How does an antibody grip a surface where aromatic rings lie among charged side chains? This site on bacterial ADP-ribosylation/crystallin J1, made mostly of helices and loops, mixes tryptophans and tyrosines with acids and arginines. A binder has to cover the rings without burying charges that have no partner.

The target's sequence is: MRHDSATTLLYRPVNQAELDLIAASGWLEFPPRLPEQPFFYPVLNEQYAAQIARDWNVPYYGVGYVLRFAVDADYADTFPVQNVGNREHNELWVPAEELAEFNRHIVGQIEVISIFNAE

The starting antibody Fv is: VH: QVQLVQSGAEVKKPGASVKVSCKASGYTFTDYIMNWVRQAPGQGLEWMGDIVADNGITQYDKKFQGRVTMTRDTSISTAYMELSRLRSDDTAVYYCARVLAMDIPRHGMDVWGQGTTVTVSS VL: DIQMTQSPSFLSASVGDRVTITCRASQGDGSGFAWYQQKPEKAPKRLIYAVSNLASGVPSRFSGSGSGTEFTLTISSLQPEDFATYYCQQYSKGTWTFGQGTKLEIK

Modelled complex:
Amino acid sequence: MRHDSATTLLYRPVNQAELDLIAASGWLEFPPRLPEQPFFYPVLNEQYAAQIARDWNVPYYGVGYVLRFAVDADYADTFPVQNVGNREHNELWVPAEELAEFNRHIVGQIEVISIFNAE
Amino acid sequence: QVQLVQSGAEVKKPGASVKVSCKASGYTFTDYIMNWVRQAPGQGLEWMGDIVADNGITQYDKKFQGRVTMTRDTSISTAYMELSRLRSDDTAVYYCARVLAMDIPRHGMDVWGQGTTVTVSS
Amino acid sequence: DIQMTQSPSFLSASVGDRVTITCRASQGDGSGFAWYQQKPEKAPKRLIYAVSNLASGVPSRFSGSGSGTEFTLTISSLQPEDFATYYCQQYSKGTWTFGQGTKLEIK
């Protein structure tokens, strides 16, 4: 195993369909983007991921999950950080064609850390 | 070629209902959420609600809750919006517009139908 | 309930001018911020998505910026075909909200 490499924690809010695909990978990989999606969007903080899961995934899918995962920090730094709203709405924009390589830089398993349900 | 084609203009009396269709082509219908937006003469855009094409879950703006029903038929890639108990102030152009379902709302409403004029008059 | 307020509501400018339209949100928790152009008797057309990303086929003279509660659309050199009404939009807690619109007229 690699030692001494710094990692960065990233988050992804997902619906049940995406969660099932991640589980089928053994909690190791995010699924490929749809043909019309140019990017994969891991987010930089848990609170933003929770907002998306609660305010987007629950209304449209009945349930939302917040995932947490570690990525090699030097590799993560190669992607631009985009702010897409308020001060906390920071995310990486990973080109869809880079997602296979991105998955290889995930350290350990992708973890479910929060679950939001319709009331 | 991605396209949303709506049904034709309607003239209705107060108290009636109207059902507008929006037929999608050129993309995977079930990957998107279909939104309905209306625009009264000389006014701005007003969001009415949406439906997830894949699972049929709907959200309605509170103003229309109880009067609007949104449905879809995935076998013919068509979404529907029905507005009941029509009033004269429901006179508007009604648009369908798609939003990508697999990402959060970064992309907005990228493709719009041509609009359907609904006139409600006594 | 997020309110979206555009300013100005009405703008008259000359071809070649730099034009800026501002949209203010009543709260800073929205997402999916976008700008739309609508010409008379036509459906709206998306110009900008995710605050600052230019939609496909939109001329590079259009740009977007902002964060939190204040967002701007800029046209760097106004062209005659830019005569239209412009709307901002964002998503919050299950609803989409549009600004009331800015009508841009060419002098």

All structures and binding outcomes here come from a predictive model, and none from a laboratory measurement. Numbering is sequential along each chain, with binder residues marked VH or VL. Each mutant is made from, and compared with, the incumbent, the best design so far.

## Mutant 1: VH 52

VH Val52, in CDR-H2, rests against target Tyr60. What does isoleucine in place of Val52 do?

The mutant ranks worse, and valine stays. Isoleucine reaches target Tyr61 as well as Tyr60, but VH Asn55 loses its hydrogen bond to the Tyr60 backbone and VL Tyr91 its packing against target Asp55. The extra carbon may shift the surrounding fit.

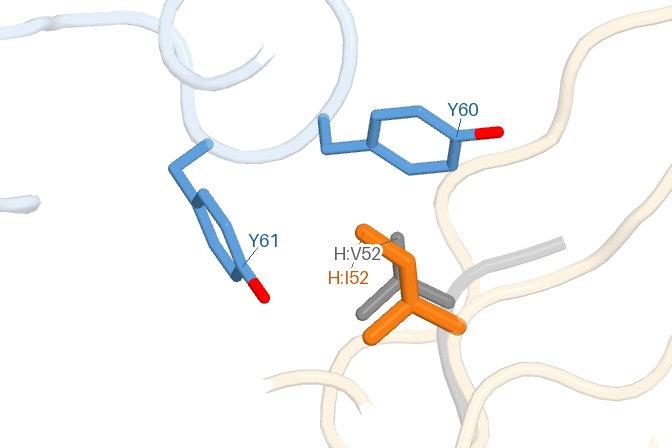
Isoleucine (orange) in place of VH Val52 (gray), with target Tyr60 and Tyr61 in blue. Each close-up shows one of several predicted models, with close polar atoms joined by dashes; the text goes by what most predictions agree on, which may be fewer bonds.

## Mutant 2: VL 53

In CDR-L2, VL Asn53 lies against target Trp93. How does histidine in place of Asn53 fare?

Predicted affinity is higher, and this mutant becomes the incumbent. Histidine meets the same tryptophan, and its ring plausibly offers the indole a better packing surface than a small amide does.

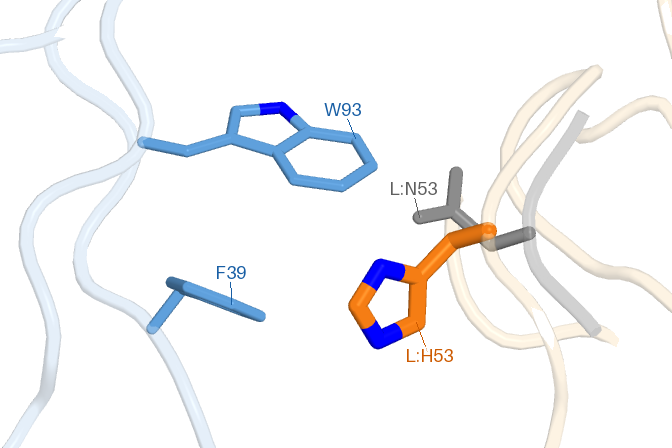
Histidine in place of VL Asn53, with target Phe39 and Trp93.

## Mutant 3: VL 52

Next door, VL Ser52 has no steady partner on the target. What about methionine in place of Ser52?

The mutation is predicted to be neutral and is not kept. Methionine reaches target Trp93, and CDR-H3 gains contacts, but hydrogen bonds to target Tyr41 and Gly85 disappear. The gains and losses may cancel.

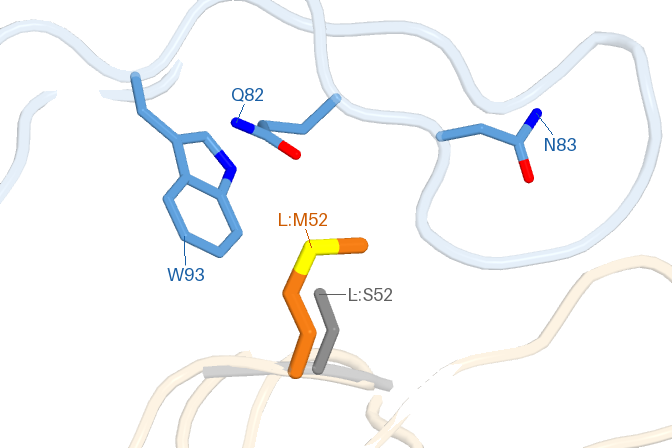
Methionine in place of VL Ser52, with target Gln82, Asn83 and Trp93.

## Mutant 4: VH 50 and 103

VH Asp50, in CDR-H2, touches and hydrogen-bonds to target Tyr60. VH Asp103, in CDR-H3, forms a salt bridge with target Arg12 and leans on Tyr41. What follows from tyrosine in place of Asp50 and threonine in place of Asp103?

The pair scores far below the incumbent. VH Tyr50 still touches target Tyr60, without the hydrogen bond. VH Thr103 meets target Gln37 and bonds through its backbone to Trp56, but the salt bridge is gone. Losing these polar pairings is the likely cost, though the blame cannot be divided.

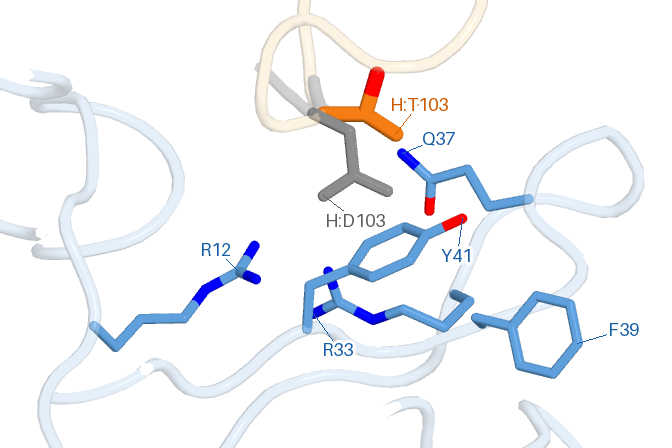
Threonine in place of VH Asp103, with target Arg12, Arg33, Gln37, Phe39 and Tyr41.

## Mutant 5: VH 32

VH Tyr32, in CDR-H1, sits against target Glu36. Does arginine in place of Tyr32 suit that acidic neighbor?

It ranks about level, so tyrosine remains. The arginine forms no salt bridge in the model, instead lying on target Leu34 and hydrogen-bonding to the Pro35 backbone. Nearby opposite charges do not necessarily pair.

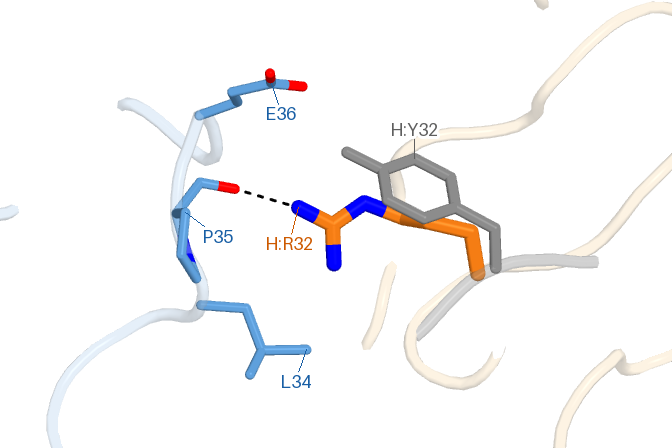
Arginine in place of VH Tyr32, with target Leu34, Pro35 and Glu36.

## Mutant 6: VL 29 and 49

VL Asp29, in CDR-L1, bonds through its backbone to target Gln51, while framework VL Tyr49 grazes target Phe39. What happens with serine in place of Asp29 and aspartate in place of Tyr49?

Predicted affinity is essentially unchanged, and neither is retained. VL Ser29 keeps the backbone bond, which apparently does not need aspartate. VL Asp49 finds no steady partner, but there is little contact there to lose.

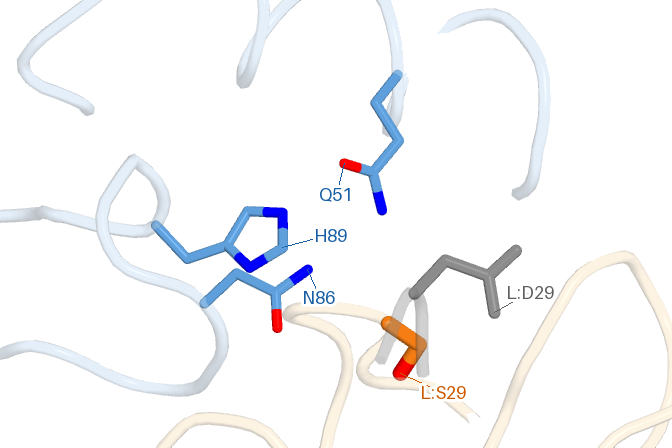
Serine in place of VL Asp29, with target Gln51, Asn86 and His89.

## Mutant 7: VH 98 and VL 29

VH Arg98, in CDR-H3, forms a salt bridge with target Glu36 in the starting design but only brushes it in the incumbent. VL Asp29 has its backbone bond to target Gln51. How do isoleucine in place of Arg98 and lysine in place of Asp29 perform?

They underperform by a wide margin in silico. The model cannot place this mutant on the target with confidence, so contacts offer no explanation. The arginine might support the shape of CDR-H3, or the charge reversal in CDR-L1 might be unfavorable; both are conjecture.

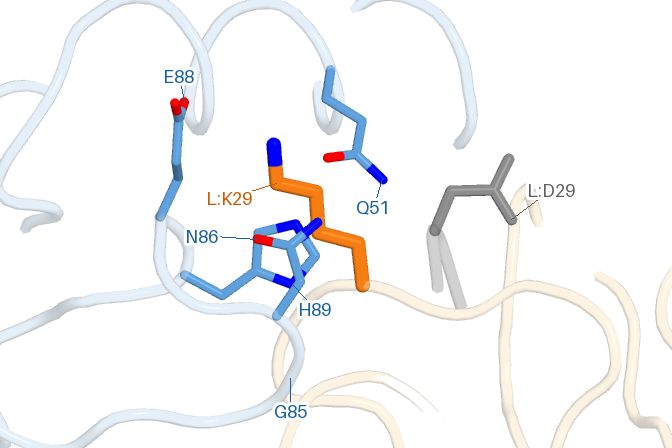
Lysine in place of VL Asp29, overlaid on the incumbent's pose, with target Gln51, Gly85, Asn86, Glu88 and His89.

## Mutant 8: VL 31

VL Ser31, in CDR-L1, makes no lasting contact with the target. What comes of leucine in place of Ser31?

The mutation is predicted to be beneficial and is carried forward. Leucine settles against target Gln51 and His89, probably filling space that serine is too short to reach.

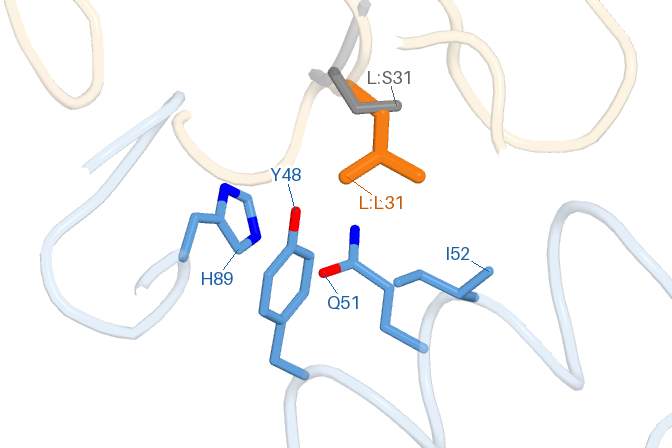
Leucine in place of VL Ser31, with target Tyr48, Gln51, Ile52 and His89.

## Mutant 9: VH 32 and 104

VH Tyr32 contacts target Glu36, and VH Ile104, in CDR-H3, presses on target Ile52 and Trp56. What is the effect of phenylalanine in place of Tyr32 with glycine in place of Ile104?

This mutant scores above the incumbent and replaces it. VH Phe32 keeps the contact with target Glu36, while VH Gly104 scarcely reaches the isoleucine's partners. Target Trp56 gains packing from VH Val99 and a backbone bond from VH Ala101, losing one from VH Asp103. Glycine may let the loop resettle around the tryptophan, but neither mutation is tested alone, so the credit belongs to the pair.

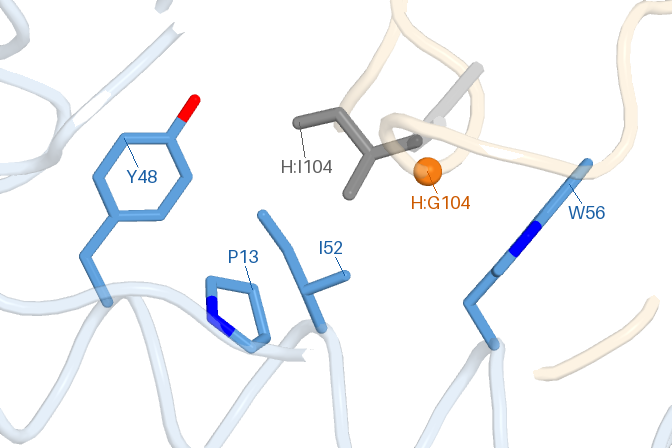
Glycine in place of VH Ile104, with target Pro13, Tyr48, Ile52 and Trp56.

## Mutant 10: VL 91 and 94

In CDR-L3, VL Tyr91 nestles among target Asp55, Trp56 and Tyr60 and hydrogen-bonds to the Asp55 backbone. VL Gly94 only skims target Asp55 and Tyr60. Where do valine in place of Tyr91 and lysine in place of Gly94 leave the design?

Predicted affinity is lower, and the incumbent stands. VL Lys94 reaches target Pro59, but VL Val91 holds no steady contact. The new contact seems too little to replace the tyrosine's ring and hydroxyl, although lysine could carry its own cost.

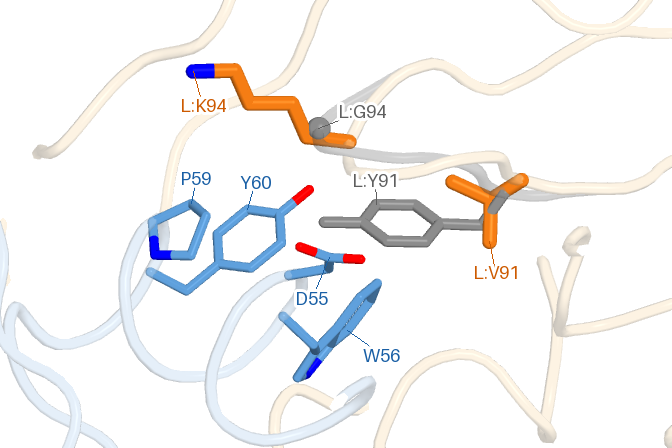
Valine in place of VL Tyr91 and lysine in place of VL Gly94, with target Asp55, Trp56, Pro59 and Tyr60.

## Mutant 11: VH 106

VH Arg106, in CDR-H3, lies along target Tyr41 and forms a salt bridge with Glu91. How does isoleucine in place of Arg106 compare?

The two rank about equally, and arginine stays. Isoleucine keeps target Tyr41 and adds Trp93, so nonpolar packing may make up for the lost charge pair.

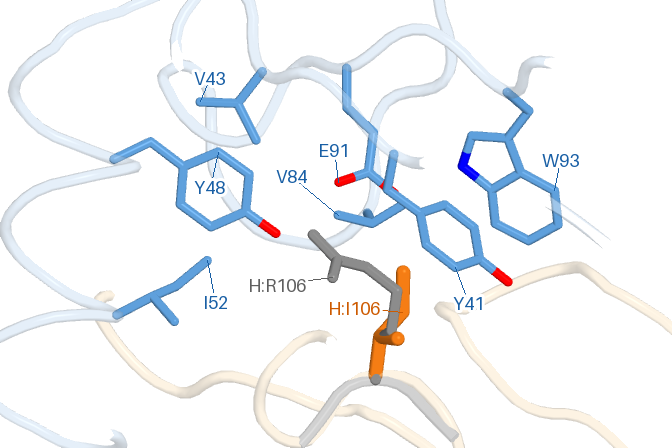
Isoleucine in place of VH Arg106, with target residues including Tyr41, Glu91 and Trp93.

## Mutant 12: VL 51

VL Val51, in CDR-L2, touches target Val84. Does lysine in place of Val51 make a difference?

Predicted affinity hardly moves, so valine is retained. Lysine preserves that contact and hydrogen-bonds to target Asn83, backbone included. Such bonds may only repay the cost of taking polar groups out of water.

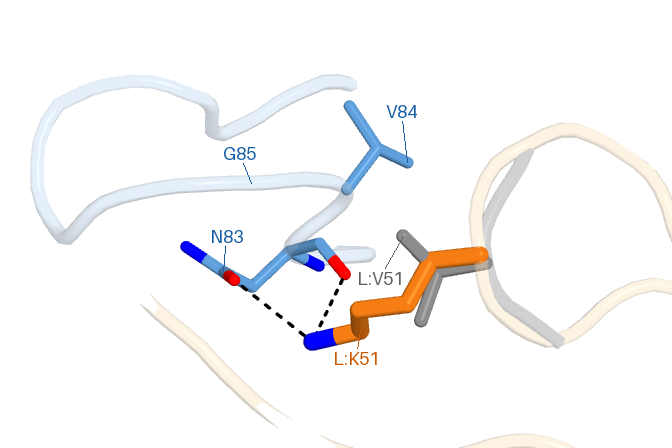
Lysine in place of VL Val51, with target Asn83, Val84 and Gly85.

## Mutant 13: VH 55

VH Asn55, in CDR-H2, hydrogen-bonds to the backbone of target Tyr60. What does histidine in place of Asn55 bring?

The mutant scores level with the incumbent and is set aside. Histidine keeps the bond and also touches target Tyr61, a contact that seems to add little.

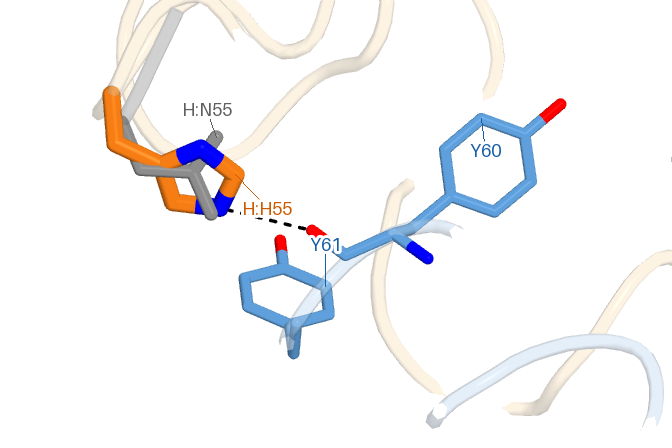
Histidine in place of VH Asn55, with target Tyr60 and Tyr61.

## Mutant 14: VH 55 and 104

VH Asn55 holds that same bond, and VH Gly104 is in faint contact with target Ile52 and Trp56. What about isoleucine in place of Asn55 together with aspartate in place of Gly104?

The combination is predicted to be deleterious. VH Ile55 exchanges the bond for packing against target Tyr61. VH Asp104 sits against target Ile52, while VH Val99 and Ala101 lose their contacts with target Trp56. An acid in this nonpolar spot plausibly disturbs the loop, though its effect is not isolated.

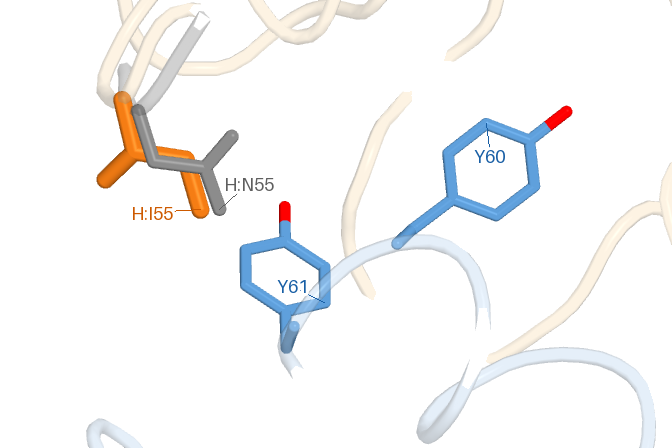
Isoleucine in place of VH Asn55, with target Tyr60 and Tyr61.

## Mutant 15: VH 55 and VL 49

The incumbent still has VH Asn55 bonded to target Tyr60, and VL Tyr49 lightly touches target Pro38 and Tyr41. How do glutamine in place of Asn55 and phenylalanine in place of Tyr49 rank?

They are predicted to be neutral and are not adopted. VL Phe49 makes the same light contacts, while VH Gln55 loses the hydrogen bond. That bond thus appears dispensable, which points tentatively to the aspartate as the previous mutant's problem.

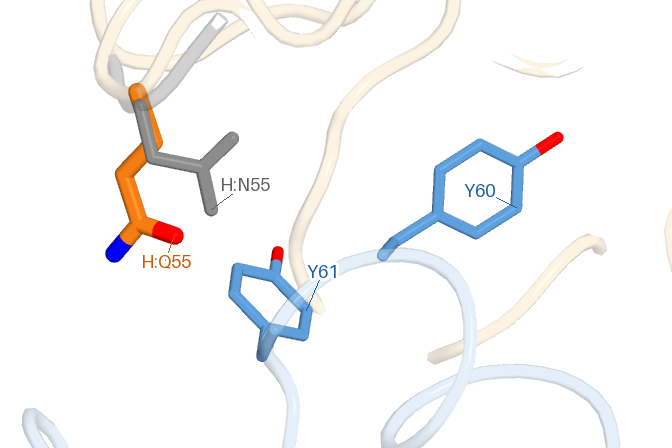
Glutamine in place of VH Asn55, with target Tyr60 and Tyr61.

## The design and its site

Mutant 9 is the overall best and ranks far better than the start. It carries VL His53, VL Leu31, VH Phe32 and VH Gly104, and its interface is modelled with confidence.

Its sequence is: VH: QVQLVQSGAEVKKPGASVKVSCKASGYTFTDFIMNWVRQAPGQGLEWMGDIVADNGITQYDKKFQGRVTMTRDTSISTAYMELSRLRSDDTAVYYCARVLAMDGPRHGMDVWGQGTTVTVSS VL: DIQMTQSPSFLSASVGDRVTITCRASQGDGLGFAWYQQKPEKAPKRLIYAVSHLASGVPSRFSGSGSGTEFTLTISSLQPEDFATYYCQQYSKGTWTFGQGTKLEIK

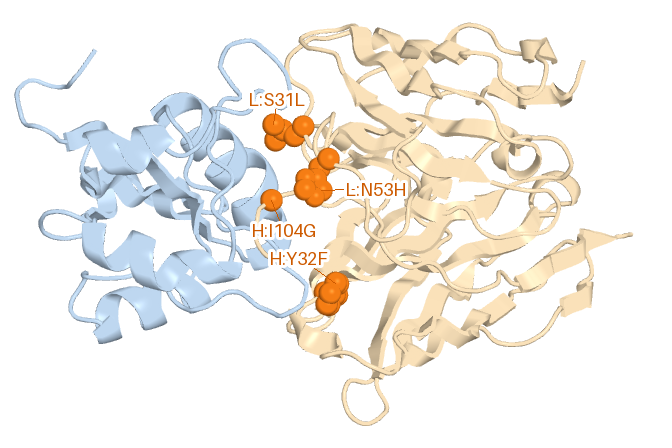
The whole complex, with the target pale blue, the binder pale orange and side chains that differ from the start as orange spheres.

The predictions favor a binder that surrounds target Trp56 and Tyr60, using the ring and hydroxyl of VL Tyr91, a hydrogen-bonding aspartate at VH 50 and a compact valine at VH 52. They also favor an acid at VH 103 facing target Arg12, and glycine at VH 104 together with phenylalanine at VH 32. Except for the valine, these preferences rest on paired mutations. The clearest single gains are a histidine ring at VL 53 against target Trp93 and a nonpolar leucine at VL 31 against target Tyr48, Gln51 and His89.

VH 55, VH 106, VL 51 and VL 52 tolerate alternatives, but the new contacts tried there bring no predicted gain. The computed results argue against extra bulk at VH 52, removing the aspartates at VH 50 and 103 together, or losing VH Arg98 while reversing the charge at VL 29. Less certainly, they also discourage a small side chain at VL 91 and an acid at VH 104.